The target is a bacterial transcriptional regulator. Its binding site combines a helical surface with neighbouring strands and loops.

Target sequence: MLGRTYDAQNCSIARALEVVGERWSLLIMRDAIFMGVTRFSDFQRRLGLAANILATRLDGFVAAGLMERRKYSEHPDHYEYLLTEKGRAIQPVLVALTMWGDRWAAPDGPPVVYEHAGCGGEIEQAITCSACAESLHPDHVVSRGEPQILPRPTASRRERPSARR

The starting design, a 90-residue minibinder: SPRPYTPAEQEFADLFADVVYNSAIERGVNVFNAEIAAAAEALIRRLLDALRDGDLDEAGRALREMIRLGFVSEETARFLYERVREFVEQ

The predicted pose of the binder on its target:
Amino acid sequence: MLGRTYDAQNCSIARALEVVGERWSLLIMRDAIFMGVTRFSDFQRRLGLAANILATRLDGFVAAGLMERRKYSEHPDHYEYLLTEKGRAIQPVLVALTMWGDRWAAPDGPPVVYEHAGCGGEIEQAITCSACAESLHPDHVVSRGEPQILPRPTASRRERPSARR
Amino acid sequence: SPRPYTPAEQEFADLFADVVYNSAIERGVNVFNAEIAAAAEALIRRLLDALRDGDLDEAGRALREMIRLGFVSEETARFLYERVREFVEQ
């Protein structure tokens, strides 16, 4: 009866986590995006996860439009799980995640190095403003349209008066 | 205890897993259930061990059980049996 959704969370991060936030999900996407893995047995061998879990994750990716399950031969039927444009769009999220992991969760240093294919240089990611094109310090990114539960200076608890403002 | 699989035998492990799980999914078998998936994996292992041991009778028995449980069709089982037979009898 427990759902696998964040129904009480009204945000795009919650919606993304419903697609890729389950255990193994981003590692499956990593292998599809960076290693070109497309076959069930290859995912299973590389990741060592139980077949039911892998089947569930791949089915979820197909249902969410991140992959397509494509038959590439018949008799017997052979299938591949191919990334869509939507699925490939997760790549920058994986790079950001590995950069965070390299800094904060890699006591023996980065196990995989990501480089620019052209010059071999290190990869950086920047947040840029669509209006002014400037690269932004993370502290200068603010949210809008989400309620903030902050008490007013003289009211320490958020409570809606039944009267006027 | 059995020796590790050779690279050639590992190619069959990949073939068996792809064919059996894809067939089971296509046929509507609930491979999302852990016990059903474990049964499929056990039969795949049994078929692979039969291939390694050159035991075509056991390969046939494993494949008939896969048919009985709905994991594969008779046509798919014949395909897998022929691949095993060709390897064993080469």

Nothing here is measured: every structure and outcome is a computed prediction.

The binder's first helix runs past target F40, S41 and R45 towards R69 and Y79. The following loop and second helix cover target A51 to D59, while the fourth helix meets target P76. Each variant is made from, and compared with, the best design so far, called the template.

What happens with D18→E and E26→L in the first helix?

Prediction: The pair is predicted to weaken binding. D18 hydrogen-bonds to target S41, while E26 forms a salt bridge with target R69 and a hydrogen bond with target Y79. The variant cannot be placed reliably, so either mutation could be responsible.

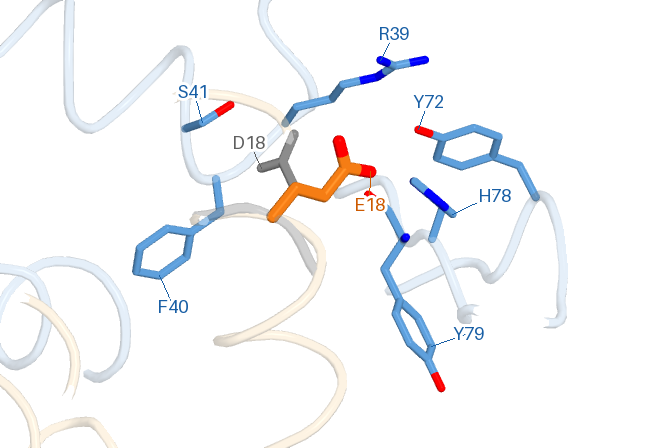
D18→E overlaid on the template's pose near target S41, with the old side chain gray, the new orange and target residues blue. Dashes in these pictures mark polar contacts in a single prediction; the text goes by what most predictions agree on, which may be fewer bonds.

What about D18→Q alone?

Prediction: Binding is predicted to weaken greatly. Aspartate holds both the backbone and side chain of target S41. No dependable pose emerges, but the longer, neutral glutamine probably cannot reproduce that arrangement.

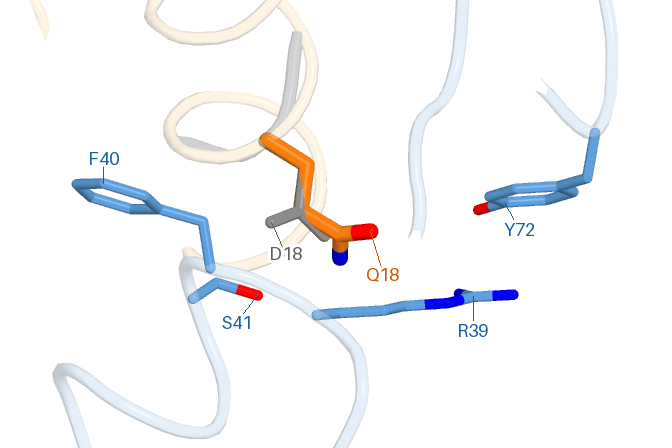
D18→Q overlaid on the template's pose beside target F40 and S41.

How does T76→M in the fourth helix fare?

Prediction: It is predicted to weaken binding. Threonine only grazes target P76 and methionine's placement is uncertain, so the contacts offer no explanation.

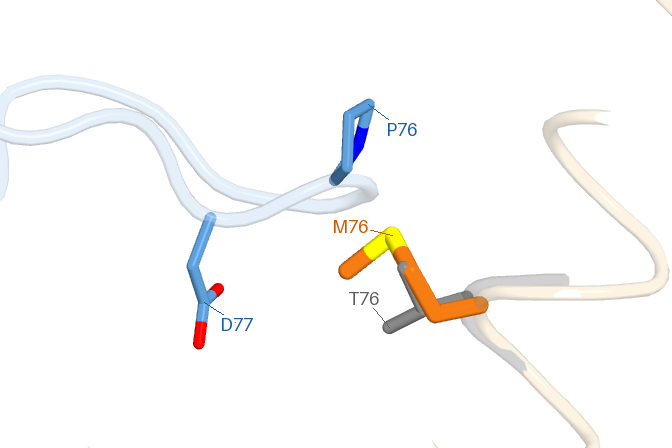
T76→M beside target P76 and D77.

What follows from pairing A37→Y in the second helix with F79→N in the fourth?

Prediction: Together they are predicted to weaken binding. A37 sits against target A51 and N52, and F79 against target P76. Tyrosine may crowd one contact and asparagine forfeit the other, though no reliable pose confirms either.

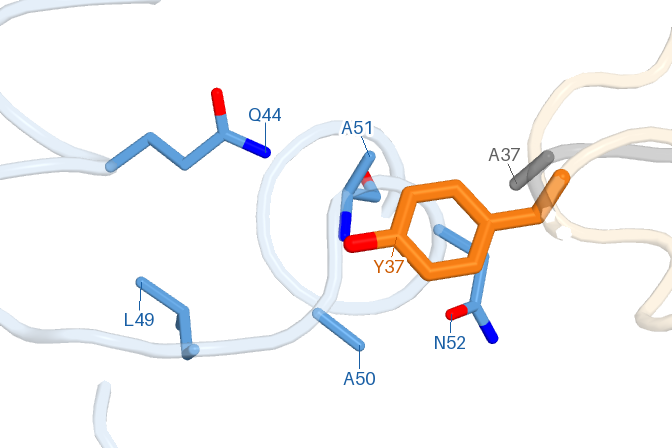
A37→Y overlaid on the template's pose near target A51 and N52.

What does E41→S do in the second helix?

Prediction: This mutation is predicted to weaken binding. E41 only brushes target Q44, and the variant's pose is uncertain. Serine may be too short to reach across.

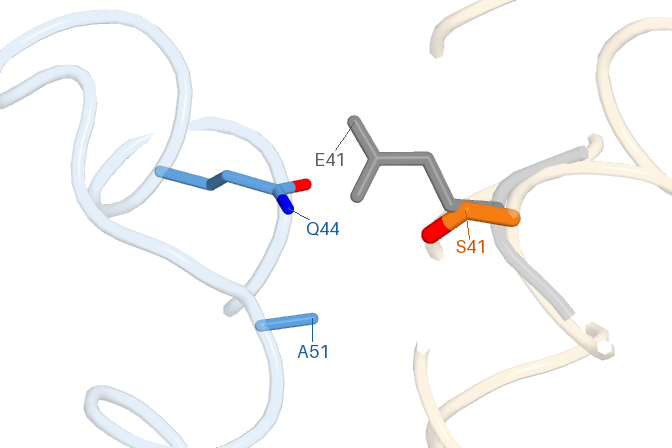
E41→S beside target Q44 and A51.

And D18→P in the first helix?

Prediction: Proline is predicted to weaken binding sharply. Although the variant has no trustworthy pose, proline lacks the carboxylate that bonds to target S41 and may also distort the helix.

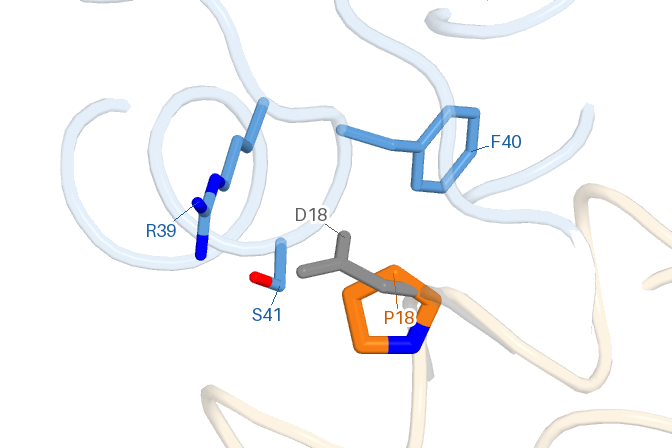
D18→P overlaid on the template's pose near target R39, F40 and S41.

What comes of E26→D in the same helix?

Prediction: It is predicted to strengthen binding greatly, and this variant becomes the template. Aspartate keeps the salt bridge to target R69 and the hydrogen bond to target Y79, and also packs against that ring, despite the like charge of target D77 nearby. Elsewhere, binder E41 gains a hydrogen bond to target Q44, while A37 loses its packing with target A51. The shorter acid may let the binder seat better.

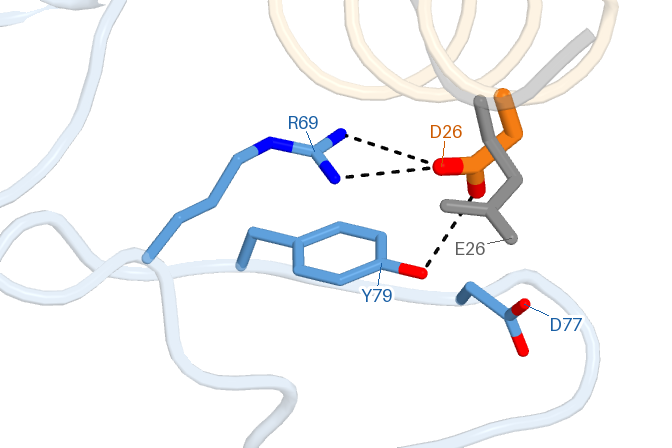
E26→D among target R69, D77 and Y79.

What if E41→K reverses a charge in the second helix?

Prediction: Binding is predicted to weaken greatly. In this template, E41 bonds to target Q44 and rests against A51. Lysine cannot be placed with confidence, and its inability to accept hydrogen bonds may matter.

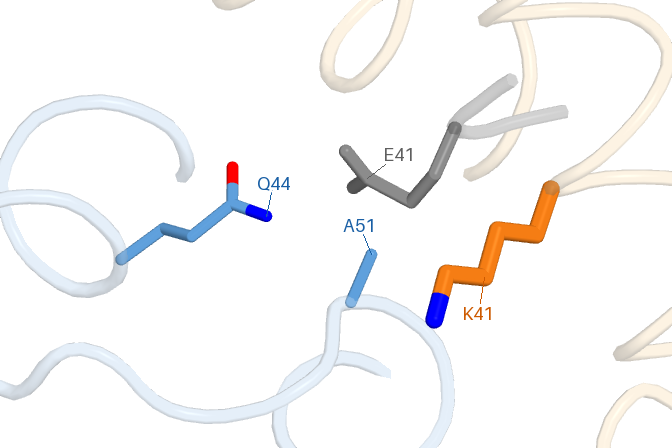
E41→K near target Q44 and A51.

How does the binder respond to F32→G in its loop?

Prediction: Binding is predicted to stay about the same, so the template stands. The ring covers target A55, T56 and D59, whereas glycine hardly reaches the surface. New contacts from binder N22 to target R69 and from V31 to target A55 may compensate.

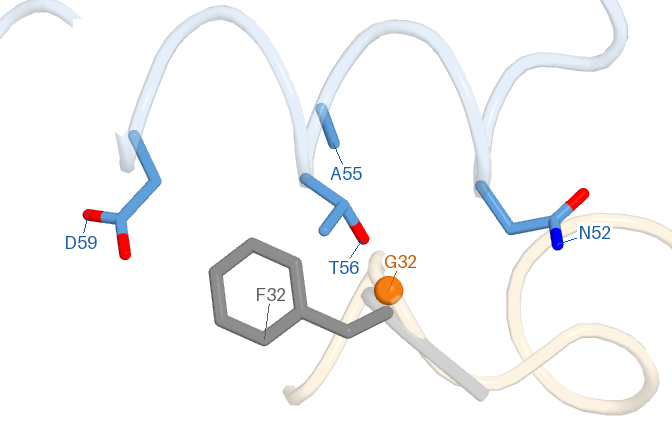
F32→G opposite target A55, T56 and D59.

Where does Y21→M in the first helix lead?

Prediction: Methionine is predicted to strengthen binding and is carried forward. Both side chains pack against target F40 and A51, but the flexible one may let its neighbours settle. Binder N22 gains a hydrogen bond to target R69, E41 gains one to the backbone of target A51, and A37 regains its packing there.

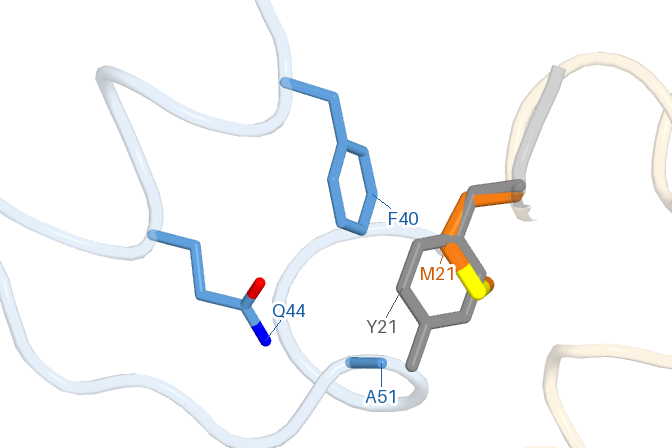
Y21→M beside target F40, Q44 and A51.

What is the effect of E41→V?

Prediction: It is predicted to weaken binding severely. Glutamate's hydrogen bonds to target Q44 and the A51 backbone disappear, leaving valine just skimming A51, and binder M21 loses its packing there too. As serine and lysine also suggest, this spot seems to suit a long hydrogen-bond acceptor.

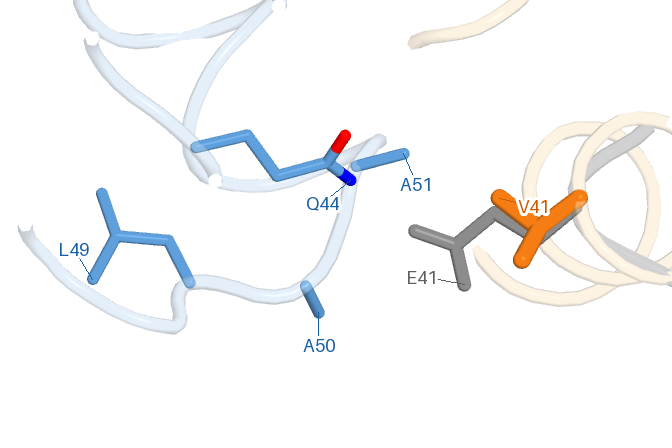
E41→V near target Q44 and A51.

How about D26→W?

Prediction: Tryptophan is predicted to weaken binding greatly. It lies against target R69 and Y79 but gives up the salt bridge and hydrogen bond, while binder N22, I25 and E41 also lose contacts. Bulk appears a poor substitute for a well-placed charge.

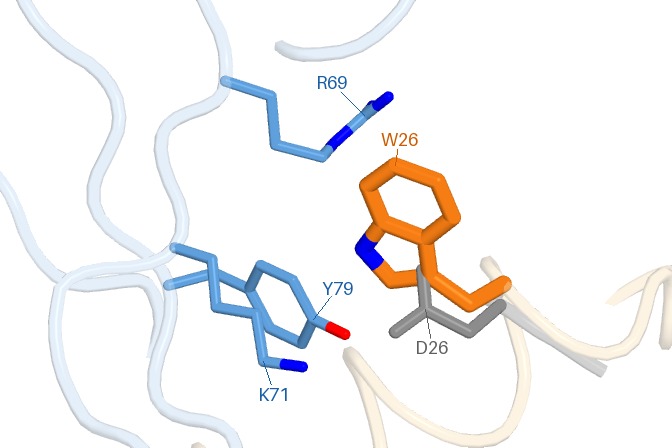
D26→W beside target R69, K71 and Y79.

What does V19→Y bring to the first helix?

Prediction: Binding is predicted to weaken. Valine touches target D77 in this template, whereas tyrosine meets P76 and H78 on the target. Binder N22 loses its hydrogen bond to target R69, perhaps because the large ring shifts the helix.

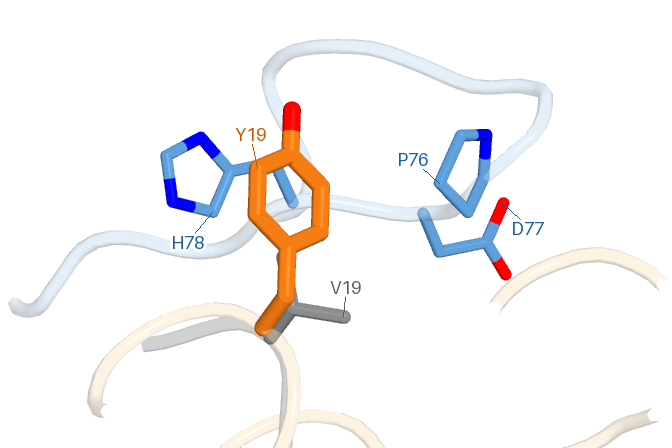
V19→Y near target P76, D77 and H78.

What happens when A17→T in the first helix accompanies F79→Y in the fourth?

Prediction: The pair is predicted to strengthen binding, and both enter the template. Alanine scarcely reaches target S41 and Q44, while threonine packs against F40 and S41. Binder Y79 rests on target P76, where F79 has no steady contact in the preceding template. Either added contact could explain the gain, which comes although binder N22 loses a hydrogen bond to target R69.

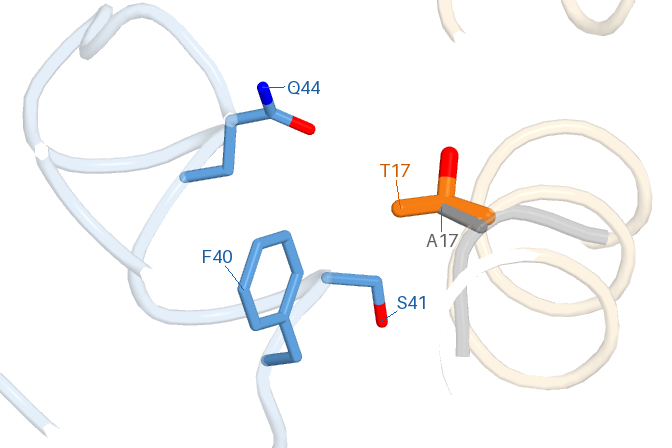
A17→T beside target F40, S41 and Q44.

How do N22→F in the first helix and V31→K in the loop fare together?

Prediction: They are predicted to weaken binding greatly. Asparagine packs against target Y79, and phenylalanine against both Y79 and R69, while binder D26 loses its polar bonds to those two residues. Lysine loses valine's faint contact with target N52 and A55. The ring may displace D26, though the mutations' effects are not separated.

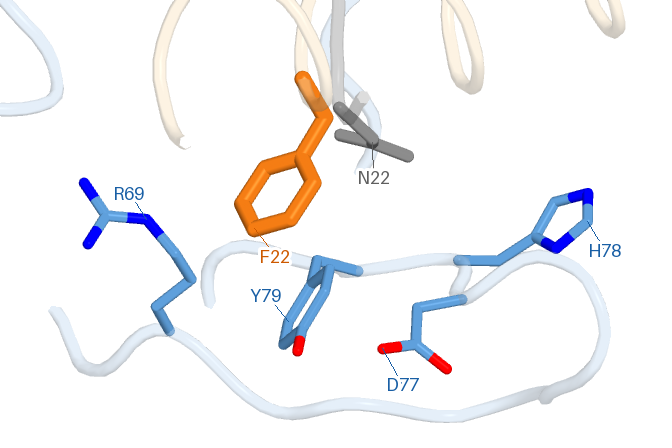
N22→F near target R69 and Y79.

What about I25→V in the first helix with N33→T in the loop?

Prediction: This combination is predicted to weaken binding. Position 25 still packs against target R69 and position 33 still grazes target N52, so the contacts leave the loss unexplained.

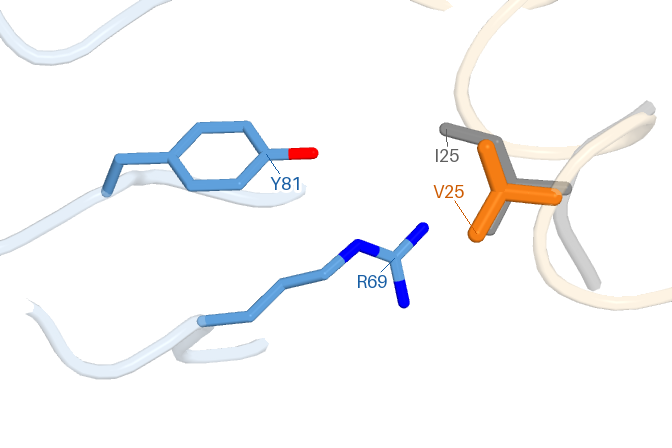
I25→V beside target R69 and Y81.

What does A34→L do in the second helix?

Prediction: It is predicted to leave binding essentially unchanged and is not kept. Leucine turns a glancing touch on target N52 into packing, but a hydrophobic group may gain little against a polar amide.

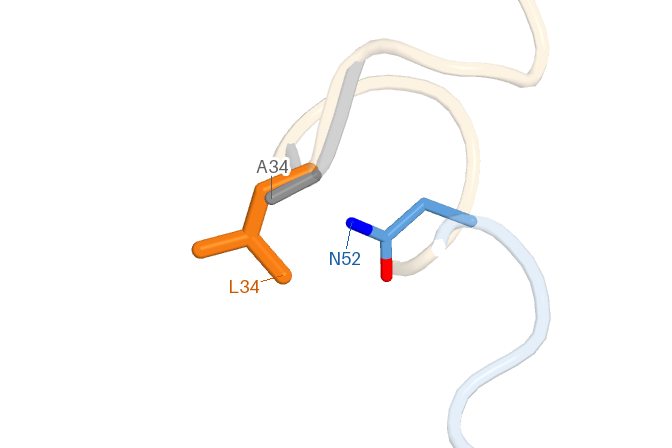
A34→L beside target N52.

And I25→V by itself?

Prediction: Binding is predicted to hold about level, and the template keeps isoleucine. Either side chain packs against target R69. The earlier pair's loss therefore probably comes from N33→T or from the combination.

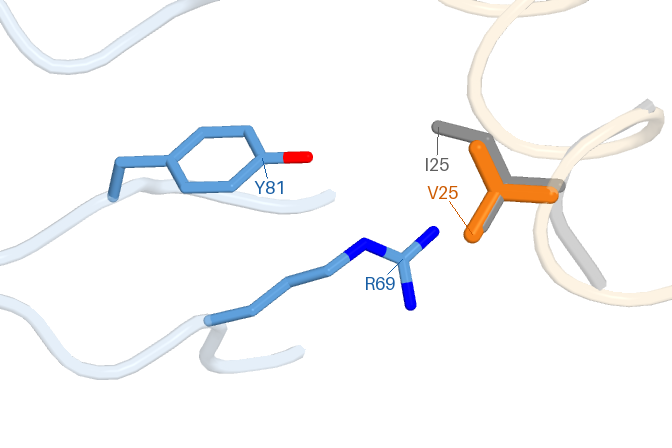
I25→V near target R69 and Y81.

The best design carries A17→T, Y21→M, E26→D and F79→Y. It is predicted to bind far more strongly than the start, with a confidently modelled interface.

Final sequence: SPRPYTPAEQEFADLFTDVVMNSAIDRGVNVFNAEIAAAAEALIRRLLDALRDGDLDEAGRALREMIRLGFVSEETARYLYERVREFVEQ

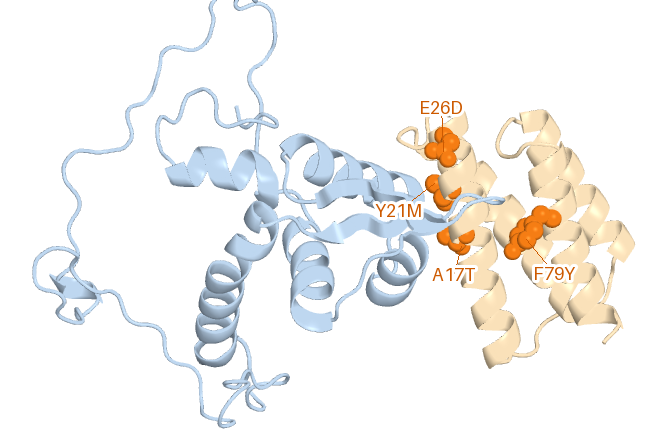
The whole final complex, with the target pale blue, the binder pale orange and side chains that differ from the start as orange spheres.

What, then, does this target want? The predictions favor three acidic binder residues, each with a suitable reach: D18 for target S41, a short D26 for target R69 and Y79, and a longer E41 for the backbone of target A51, near Q44. They prefer methionine to tyrosine at binder position 21, against target F40 and A51. They also favor binder T17 and Y79 as a pair, meeting target F40 and S41 and target P76 respectively.

Binder positions 25, 32 and 34 tolerate the single substitutions tried. The predictions argue against trading any of the three acids for a neutral or positive side chain, against a large ring at 19 and, less certainly because those mutations come in pairs, against rings at 22 and 37.